# Designing a minibinder against antibiotic biosynthesis monooxygenase

The target was antibiotic biosynthesis monooxygenase from *Leucobacter luti*.

Target sequence: MQRARIRFVERISKEMSGAGIPELREQIEAQCPPGFMAVSAPYRKSPGENEDAMQVTATYERRDSMREIEGETREELDAQVPEGWQVLGIWRD

Starting binder sequence: SYERFLKFLKSENFMEFLKNLEKSEDPEVREAAKSFRKKIRPEYKKLRSGEISEEEFDKFLEGDGFDIVYIMRLEKVFEENYDLFQ

Here is the predicted structure of the unmutated complex.
Amino acid sequence: MQRARIRFVERISKEMSGAGIPELREQIEAQCPPGFMAVSAPYRKSPGENEDAMQVTATYERRDSMREIEGETREELDAQVPEGWQVLGIWRD
Amino acid sequence: SYERFLKFLKSENFMEFLKNLEKSEDPEVREAAKSFRKKIRPEYKKLRSGEISEEEFDKFLEGDGFDIVYIMRLEKVFEENYDLFQ
């Protein structure tokens, strides 16, 4: 018997700017939608003369849709994965 | 607490901390640790050898391409285990 953990893939991105990492941390947390988690926020300095401003594109992914599925074979597991879902891991009992 | 994480980040123990987290059960902690170690390793070596100052390293950390979410995850693990790193 094999099991897989699967998750619905839903992503949103938001642009933000701030003076530095502490301010951007607050914005990233404040703008996280319910049921989502921030997964990436690479930062860069603003172009031009404002060297103190930092910009990020924060990406959030849904994290409240995880399910477990089971099958006797890998092929049976793969057949059960709905469109738009991803496999996070597979294991055997 | 971000300040004490930055102090730990410049310490001799930080690279081992990242290597341990690359084996974490949490896939998001593993990714943050792998990405961050790869990003900082050349300058961290210069810092530890004395080739650059802490002030020069701080400016490096403010440079492009670092990921704030990854930093937040590493800081959270550090703070949850602070007693182990004293």
């Amino acid at each position: 018997m094999q099991r897989a953990r699967i998750r619905f893939v839903e992503r949103i991105s938001k642009e933000m700017s701030g003076a530095g990492i502490p301010e951007l941390r607050e914005q990233i947390e404040a703008q996280c939608p319910p049921g989502f988690m921030a997964v990436s926020a690479p930062y860069r300095k603003s172009p031009g003369e404002n060297e103190d401003a930092m910009q990020v594109t924060a990406t959030y992914e849904r994290r409240d849709s995880m399910r477990e599925i089971e099958g006797e074979t890998r092929e049976e597991l793969d057949a059960q994965v709905p469109e738009g879902w991803q496999v996070l891991g597979i294991w055997r009992d | 607490s971000y300040e004490r994480f930055l102090k730990f980040l410049k310490s001799e123990n930080f690279m081992e901390f990242l290597k341990n987290l690359e084996k974490s059960e949490d896939p998001e902690v593993r990714e943050a640790a792998k990405s961050f170690r790869k990003k900082i390793r050349p300058e961290y070596k210069k810092l530890r050898s004395g080739e650059i100052s802490e002030e020069e390293f701080d400016k490096f950390l403010e440079g492009d391409g670092f990921d704030i979410v990854y930093i937040m995850r590493l800081e959270k693990v550090f703070e949850e285990n602070y007693d182990l790193f004293q």

Every complex described here was modeled, so the structures and binding outcomes are predictions rather than measurements.

## The flanking helices

Step 1 made the swaps E28L and L61N in the starting binder, and predicted binding was reduced. Glu28, in the binder's third helix, had rested against target Met37, whereas the shorter leucine hardly reached it. At the end of the fourth helix, Asn61 kept the hydrogen bond that Leu61 had made to target Tyr43, since that bond used the binder's backbone. The weakened Met37 contact may explain the result, though a polar asparagine could also have unsettled the binder's own packing.

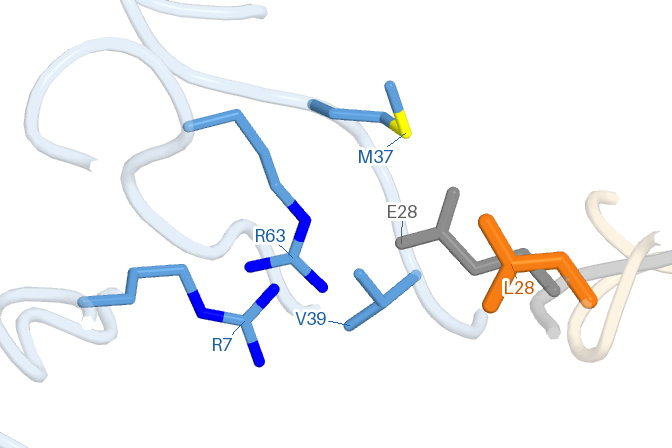
The E28L swap beside target Arg7, Met37, Val39 and Arg63, with the old side chain in gray, the new one in orange and target residues in blue. Dashes in these pictures mark polar contacts in a single prediction; the description keeps to bonds found in a majority of the models.

Step 2, again from the starting design, paired Y2Q with V69M and was disfavored by the calculation. Tyr2, in the binder's first helix, had lain against target Ile21, but glutamine gave up that hydrophobic contact and only brushed target Arg25. In the fifth helix, Met69 covered the same target stretch as valine, Ala38 through Ala41. Binder Arg73 gained contacts with target Val39, while binder Ile68 and Met72 lost theirs with target Arg25 and Glu29, respectively. The longer methionine may have shifted the helix.

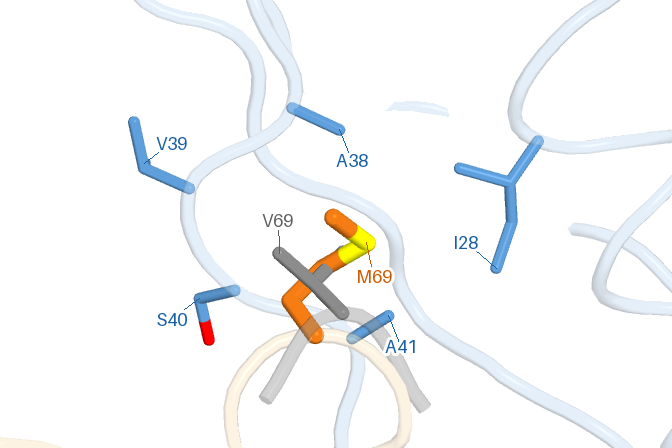
The V69M swap with target Ile28, Ala38, Val39, Ser40 and Ala41.

## The fifth helix and the loop before it

Step 3 tried R73H and E75R, a pair predicted to be strongly deleterious. Binder Arg73 had hydrogen-bonded to the backbone of target Ala38, and binder Glu75 had formed a salt bridge with target Arg25. The variant could not be placed reliably on the target, so its contacts were unknown. Histidine has less reach than arginine, and Arg75 would face another positive charge, so either swap could have been responsible.

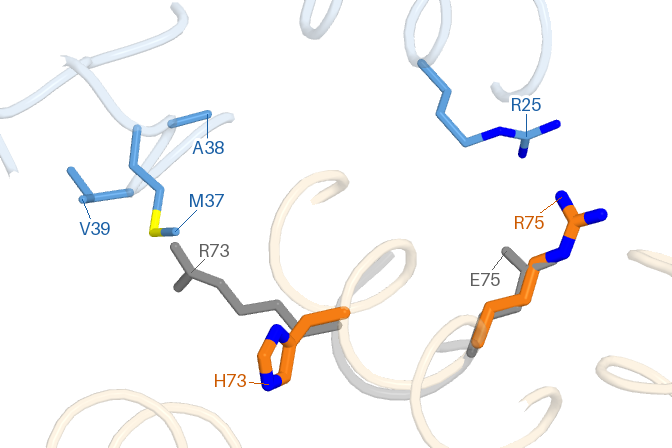
The R73H and E75R swaps with target Arg25, Met37, Ala38 and Val39.

With G65M and D67M in step 4, the binder became far less likely to bind, by the model. Both positions lay in the binder's loop. Gly65 had made a backbone hydrogen bond with target Tyr43. Asp67 had nestled against target Ser40, Ala41 and Pro42, hydrogen-bonding to Ser40 and the Ala41 backbone. No dependable binding arrangement emerged. Methionine offers neither glycine's backbone freedom nor aspartate's carboxylate, and the loop may have needed one or both.

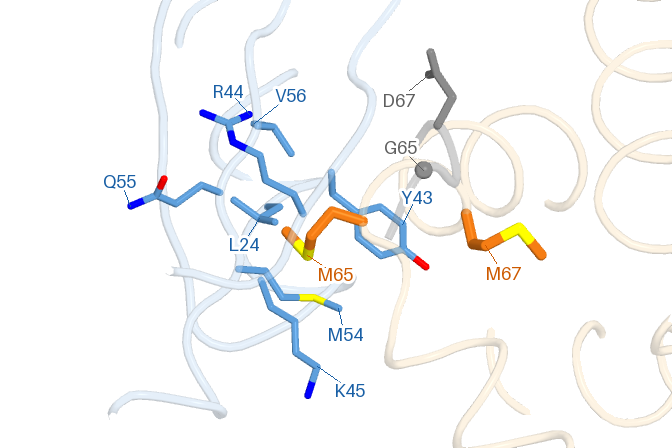
The G65M and D67M variant laid onto the earlier design's pose, with target Leu24, Tyr43, Arg44, Lys45, Met54, Gln55 and Val56.

Step 5 combined F66I and D67Y, and predicted binding was sharply reduced. Binder Phe66 had engaged target Tyr43 through both a backbone hydrogen bond and packing. The model was again unsure where the variant sat. Isoleucine removed an aromatic ring and added a branch near the backbone, while tyrosine put a bulky ring where the compact Asp67 had fitted.

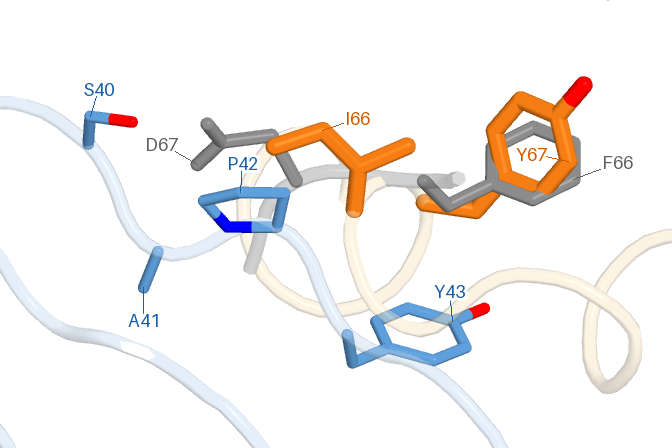
The D67Y and F66I variant laid onto the earlier design's pose, with target Ser40, Ala41, Pro42 and Tyr43.

Step 6 introduced L61V and I68A, which together were favored by the calculation. Binder Val61 preserved the backbone bond to target Tyr43. At the start of the fifth helix, Ile68 had touched target Leu24, Arg25, Ile28 and Tyr43. Alanine kept only Tyr43 among these, along with the backbone hydrogen bond to target Ala41. Binder Ile71 now reached target Ile21 and Tyr43, although binder Asp67 lost its bond to target Ser40.

A smaller side chain may have let the helix settle differently and bring a neighbor into play, but neither swap was tested alone. Both were carried forward in what became the best design so far.

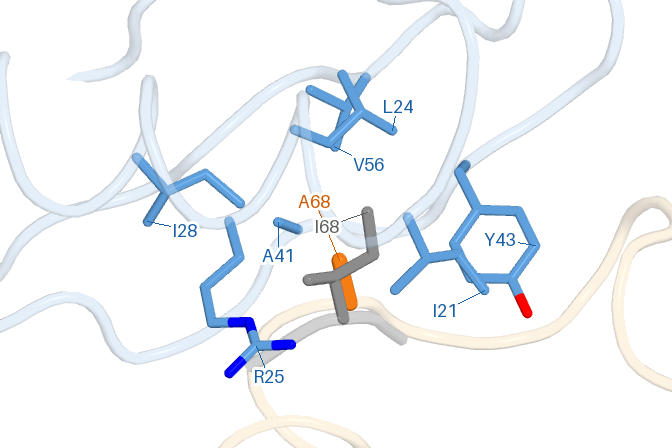
The I68A swap with target Ile21, Leu24, Arg25, Ile28, Ala41, Tyr43 and Val56.

## Around target Tyr43 and Arg25

In step 7, E62Q and D64E were added to that design and were heavily disfavored by the calculation. Binder loop residue 62 made only glancing contacts as either glutamate or glutamine. Binder Asp64 had leaned on target Arg44 and hydrogen-bonded to the backbone of target Lys45, whereas Glu64 merely grazed target Tyr43 and Ser46. The binder also lost its Glu28 contact with target Met37 and its Val61 bond to target Tyr43. Glutamate keeps aspartate's charge, but its extra carbon may have misplaced the carboxylate.

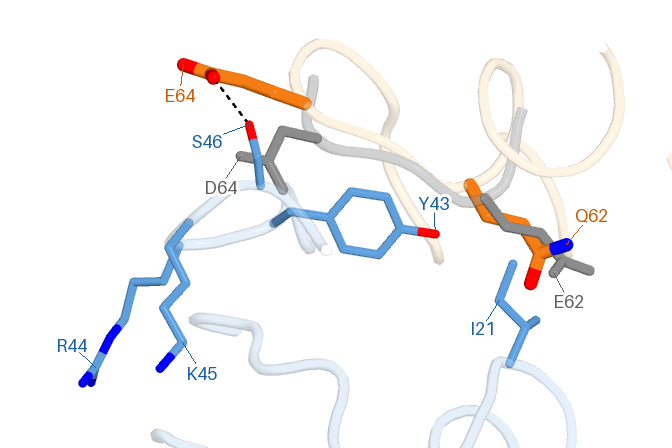
The D64E and E62Q swaps with target Ile21, Tyr43, Arg44, Lys45 and Ser46.

For D64E, M72K and E75D in step 8, predicted binding fell steeply. Binder Met72 had lain across target Arg25, Ile28 and Glu29, close to the salt bridge made by binder Glu75. The variant had no trustworthy placement. Lysine would bring a positive charge near target Arg25 and hydrophobic Ile28, but with both acids also changed in length, the cause could not be singled out.

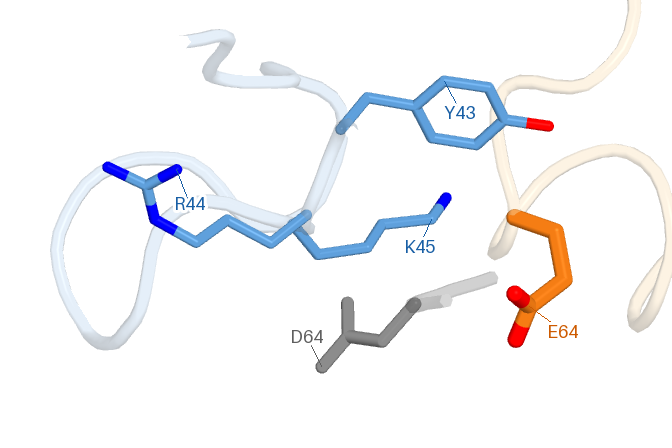
The D64E swap with target Tyr43, Arg44 and Lys45, shown with the variant laid onto the earlier design's pose.

Step 9 brought together Y2D, Y70L and I71F, and the set was predicted to be highly deleterious. Binder Tyr2 had covered target Ile21 and Pro22, binder Ile71 had met target Ile21 and Tyr43, and binder Tyr70 had only skimmed target Val39. The model could not settle on a complex. Aspartate is a poor partner for a nonpolar patch, and phenylalanine may have crowded the space that isoleucine filled.

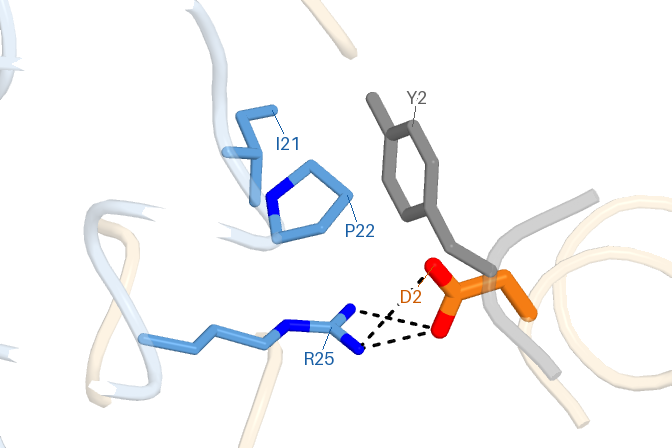
The Y2D swap with target Ile21, Pro22 and Arg25.

Step 10 made D67E and A68E, leaving the binder much less likely to bind, by the model. Binder Asp67 and Ala68 had both hydrogen-bonded to the backbone of target Ala41, and their replacements gave no reliable complex. Glu68 would point a charge toward the largely hydrophobic surface once touched by isoleucine, while Glu67 may have been too long for its site.

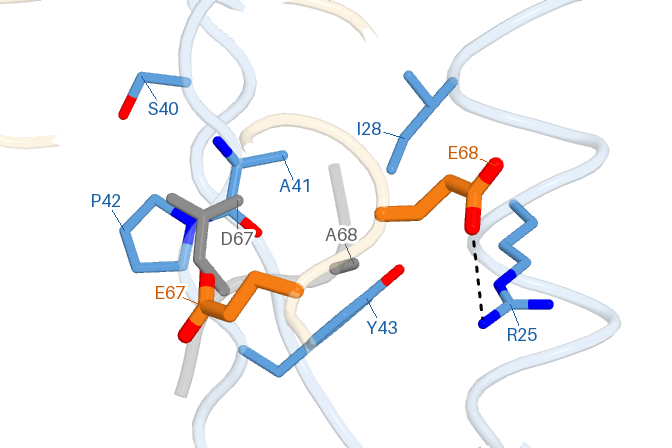
The D67E and A68E swaps with target Arg25, Ile28, Ser40, Ala41, Pro42 and Tyr43.

The calculation strongly disfavored D64H and A68P in step 11. Binder His64 held no lasting contact with the target. Binder Pro68 touched target Leu24, Ile28, Ala41, Tyr43 and Val56, but the backbone bond to Ala41 disappeared, as expected for a residue without an amide hydrogen. Binder Val61 and Phe66 also lost their bonds to target Tyr43, and binder Glu28 left target Met37. Extra packing, including new contacts from binder Tyr2 and Val69, apparently could not replace these interactions.

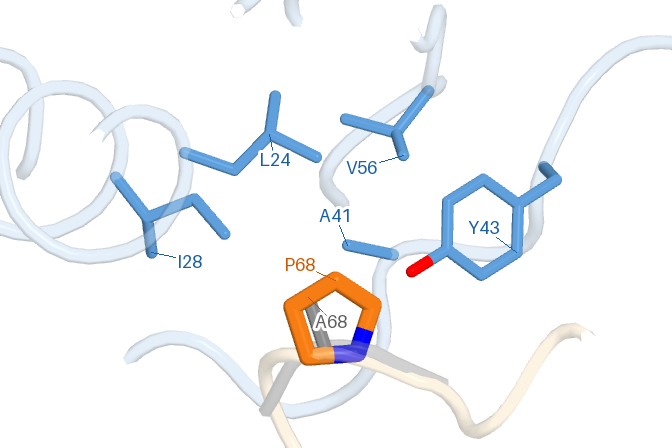
The A68P swap with target Leu24, Ile28, Ala41, Tyr43 and Val56.

Step 12 tested V61I, G63P and D67A, and predicted binding was greatly reduced. Binder Val61 had bonded to target Tyr43 through its backbone, while binder Gly63 had scarcely touched that residue. The variant's position on the target was uncertain. Proline may have constrained the loop, and alanine removed the carboxylate of binder Asp67 next to target Ala41.

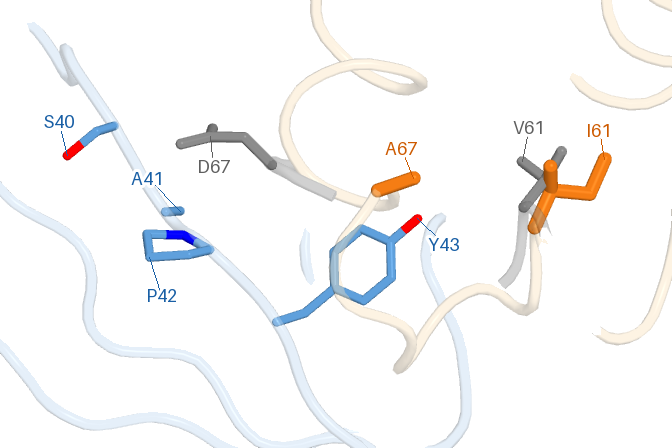
The D67A and V61I variant laid onto the earlier design's pose, with target Ser40, Ala41, Pro42 and Tyr43.

## The second and third helices

Step 13 swapped in F14L and E31K, and the pair was predicted to be beneficial. Position 14, in the binder's second helix, had no consistent target contact before or after. In the third helix, Lys31 just reached target Val39, where glutamate had made no stable contact. Elsewhere, binder Gly65 regained its backbone bond with target Tyr43, and binder Val69 met target Ile28. The swapped residues' own contacts did not explain the gain, which may have been indirect. Both swaps joined L61V and I68A in the best design so far.

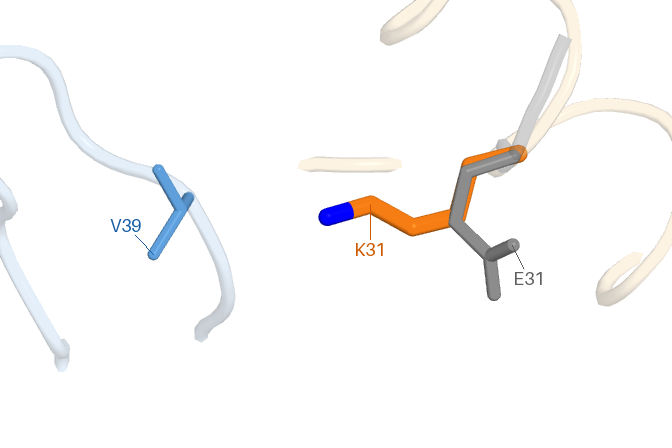
The E31K swap with target Val39.

## The loop and its neighbors

Step 14 applied E62L, F66L and E75D to the updated design, which became far less likely to bind, by the model. Binder Leu62, like glutamate, was only marginally in contact. Binder Leu66 kept both the backbone bond and the packing with target Tyr43, and binder Asp75 still formed a salt bridge with target Arg25, now packing against it too. These contacts did not account for so large a drop.

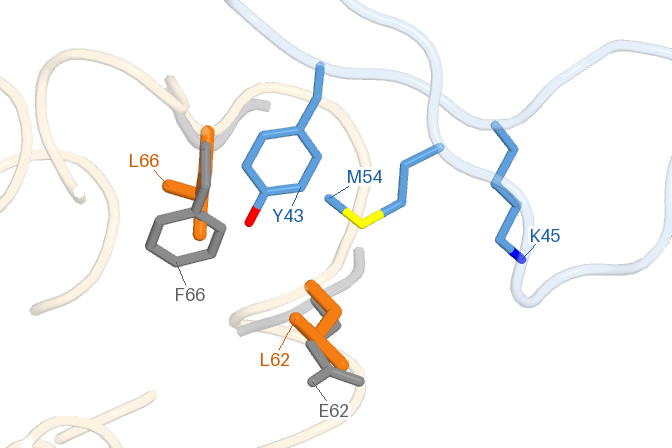
The F66L and E62L swaps with target Tyr43, Lys45 and Met54.

In step 15, D67F and E75D were predicted to be severely deleterious, and no convincing complex was found. Phenylalanine put a large ring where binder Asp67 had fitted against target Ser40, Ala41 and Pro42, with no side-chain ability to hydrogen-bond. Since Asp75 had reached target Arg25 in the previous step, position 67 was the likelier cause, though this remained an inference.

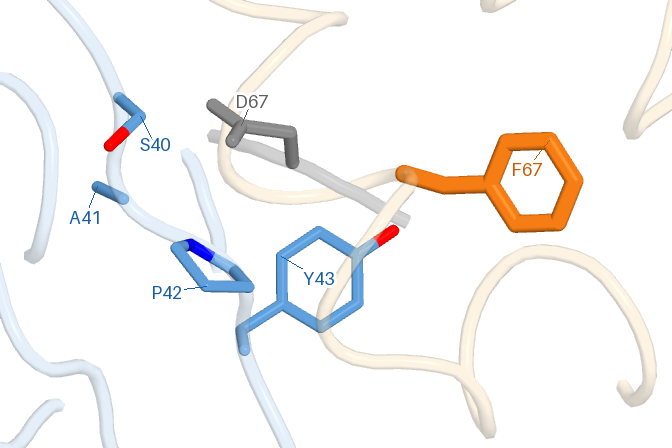
The D67F swap with target Ser40, Ala41, Pro42 and Tyr43, shown with the variant laid onto the earlier design's pose.

Step 16 combined Y2F, F60I and G63S, and predicted binding was improved. Binder Phe2 covered target Ile21 and Pro22 just as tyrosine had, suggesting that the hydroxyl was dispensable. Position 60, in the binder's fourth helix, stayed clear of the target, and binder Ser63 only grazed target Tyr43, as glycine had.

The clearer change came at binder Glu62, which now packed against target Ile21 and hydrogen-bonded to its backbone and to target Tyr43. Meanwhile, binder Val61 lost its bond to Tyr43, and binder Asp64 lost its packing on target Arg44 and its bond to the target Lys45 backbone. The loop seemed to have rearranged, though no single swap could be credited. All three were kept.

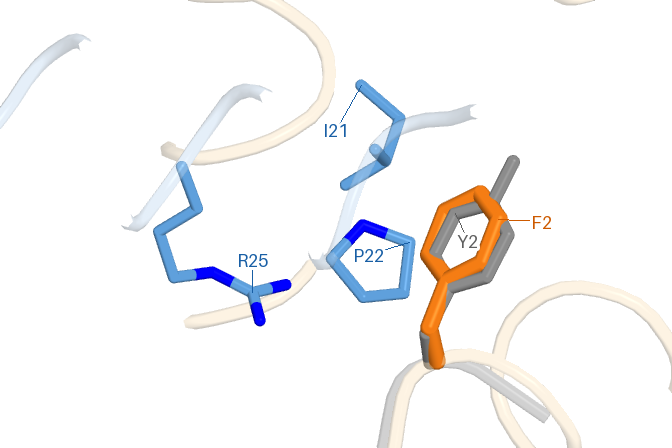
The Y2F swap with target Ile21, Pro22 and Arg25.

## The interface as a whole

The design from step 16 was the best overall, carrying Y2F, F14L, E31K, F60I, L61V, G63S and I68A. Its interface was modeled with confidence, and its predicted binding was much improved over the start.

Final binder sequence: SFERFLKFLKSENLMEFLKNLEKSEDPEVRKAAKSFRKKIRPEYKKLRSGEISEEEFDKIVESDGFDAVYIMRLEKVFEENYDLFQ

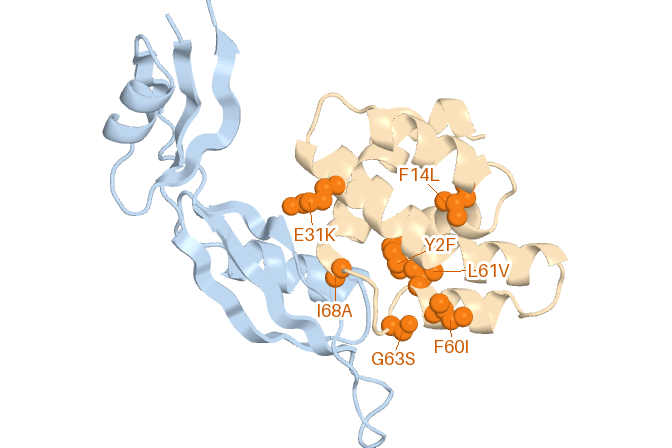
The whole final complex, with the target in pale blue, the binder in pale orange and the side chains that differ from the start as orange spheres.

The predictions favored a binder whose loop and fifth helix followed target residues 38 to 43, with backbone hydrogen bonds from binder Phe66 to target Tyr43 and from binder Ala68 to target Ala41. Small alanine suited position 68, whereas variants with glutamate or proline there were disfavored. Aspartate appeared to suit position 67, since every variant that replaced it lost a reliable placement, although each carried other swaps too.

Around this center, the model favored hydrophobic side chains: an aromatic ring at binder position 2 over target Ile21 and Pro22, and binder Val69, Ile71 and Met72 against the surface around target Ile21 and Ile28. Polar contacts completed the interface. Binder Glu62 bonded to target Ile21 and Tyr43, binder Arg73 reached the target Ala38 backbone, and binder Glu28 and Glu75 formed salt bridges with target Arg63 and Arg25, respectively.

With the caution that swaps were always tested in groups, the predictions argued against polar replacements at binder position 2, positive charges facing target Arg25, proline at binder positions 63 or 68, and changes to binder Asp64, Phe66, Asp67 or Glu75, even ones that kept the charge or hydrophobic character.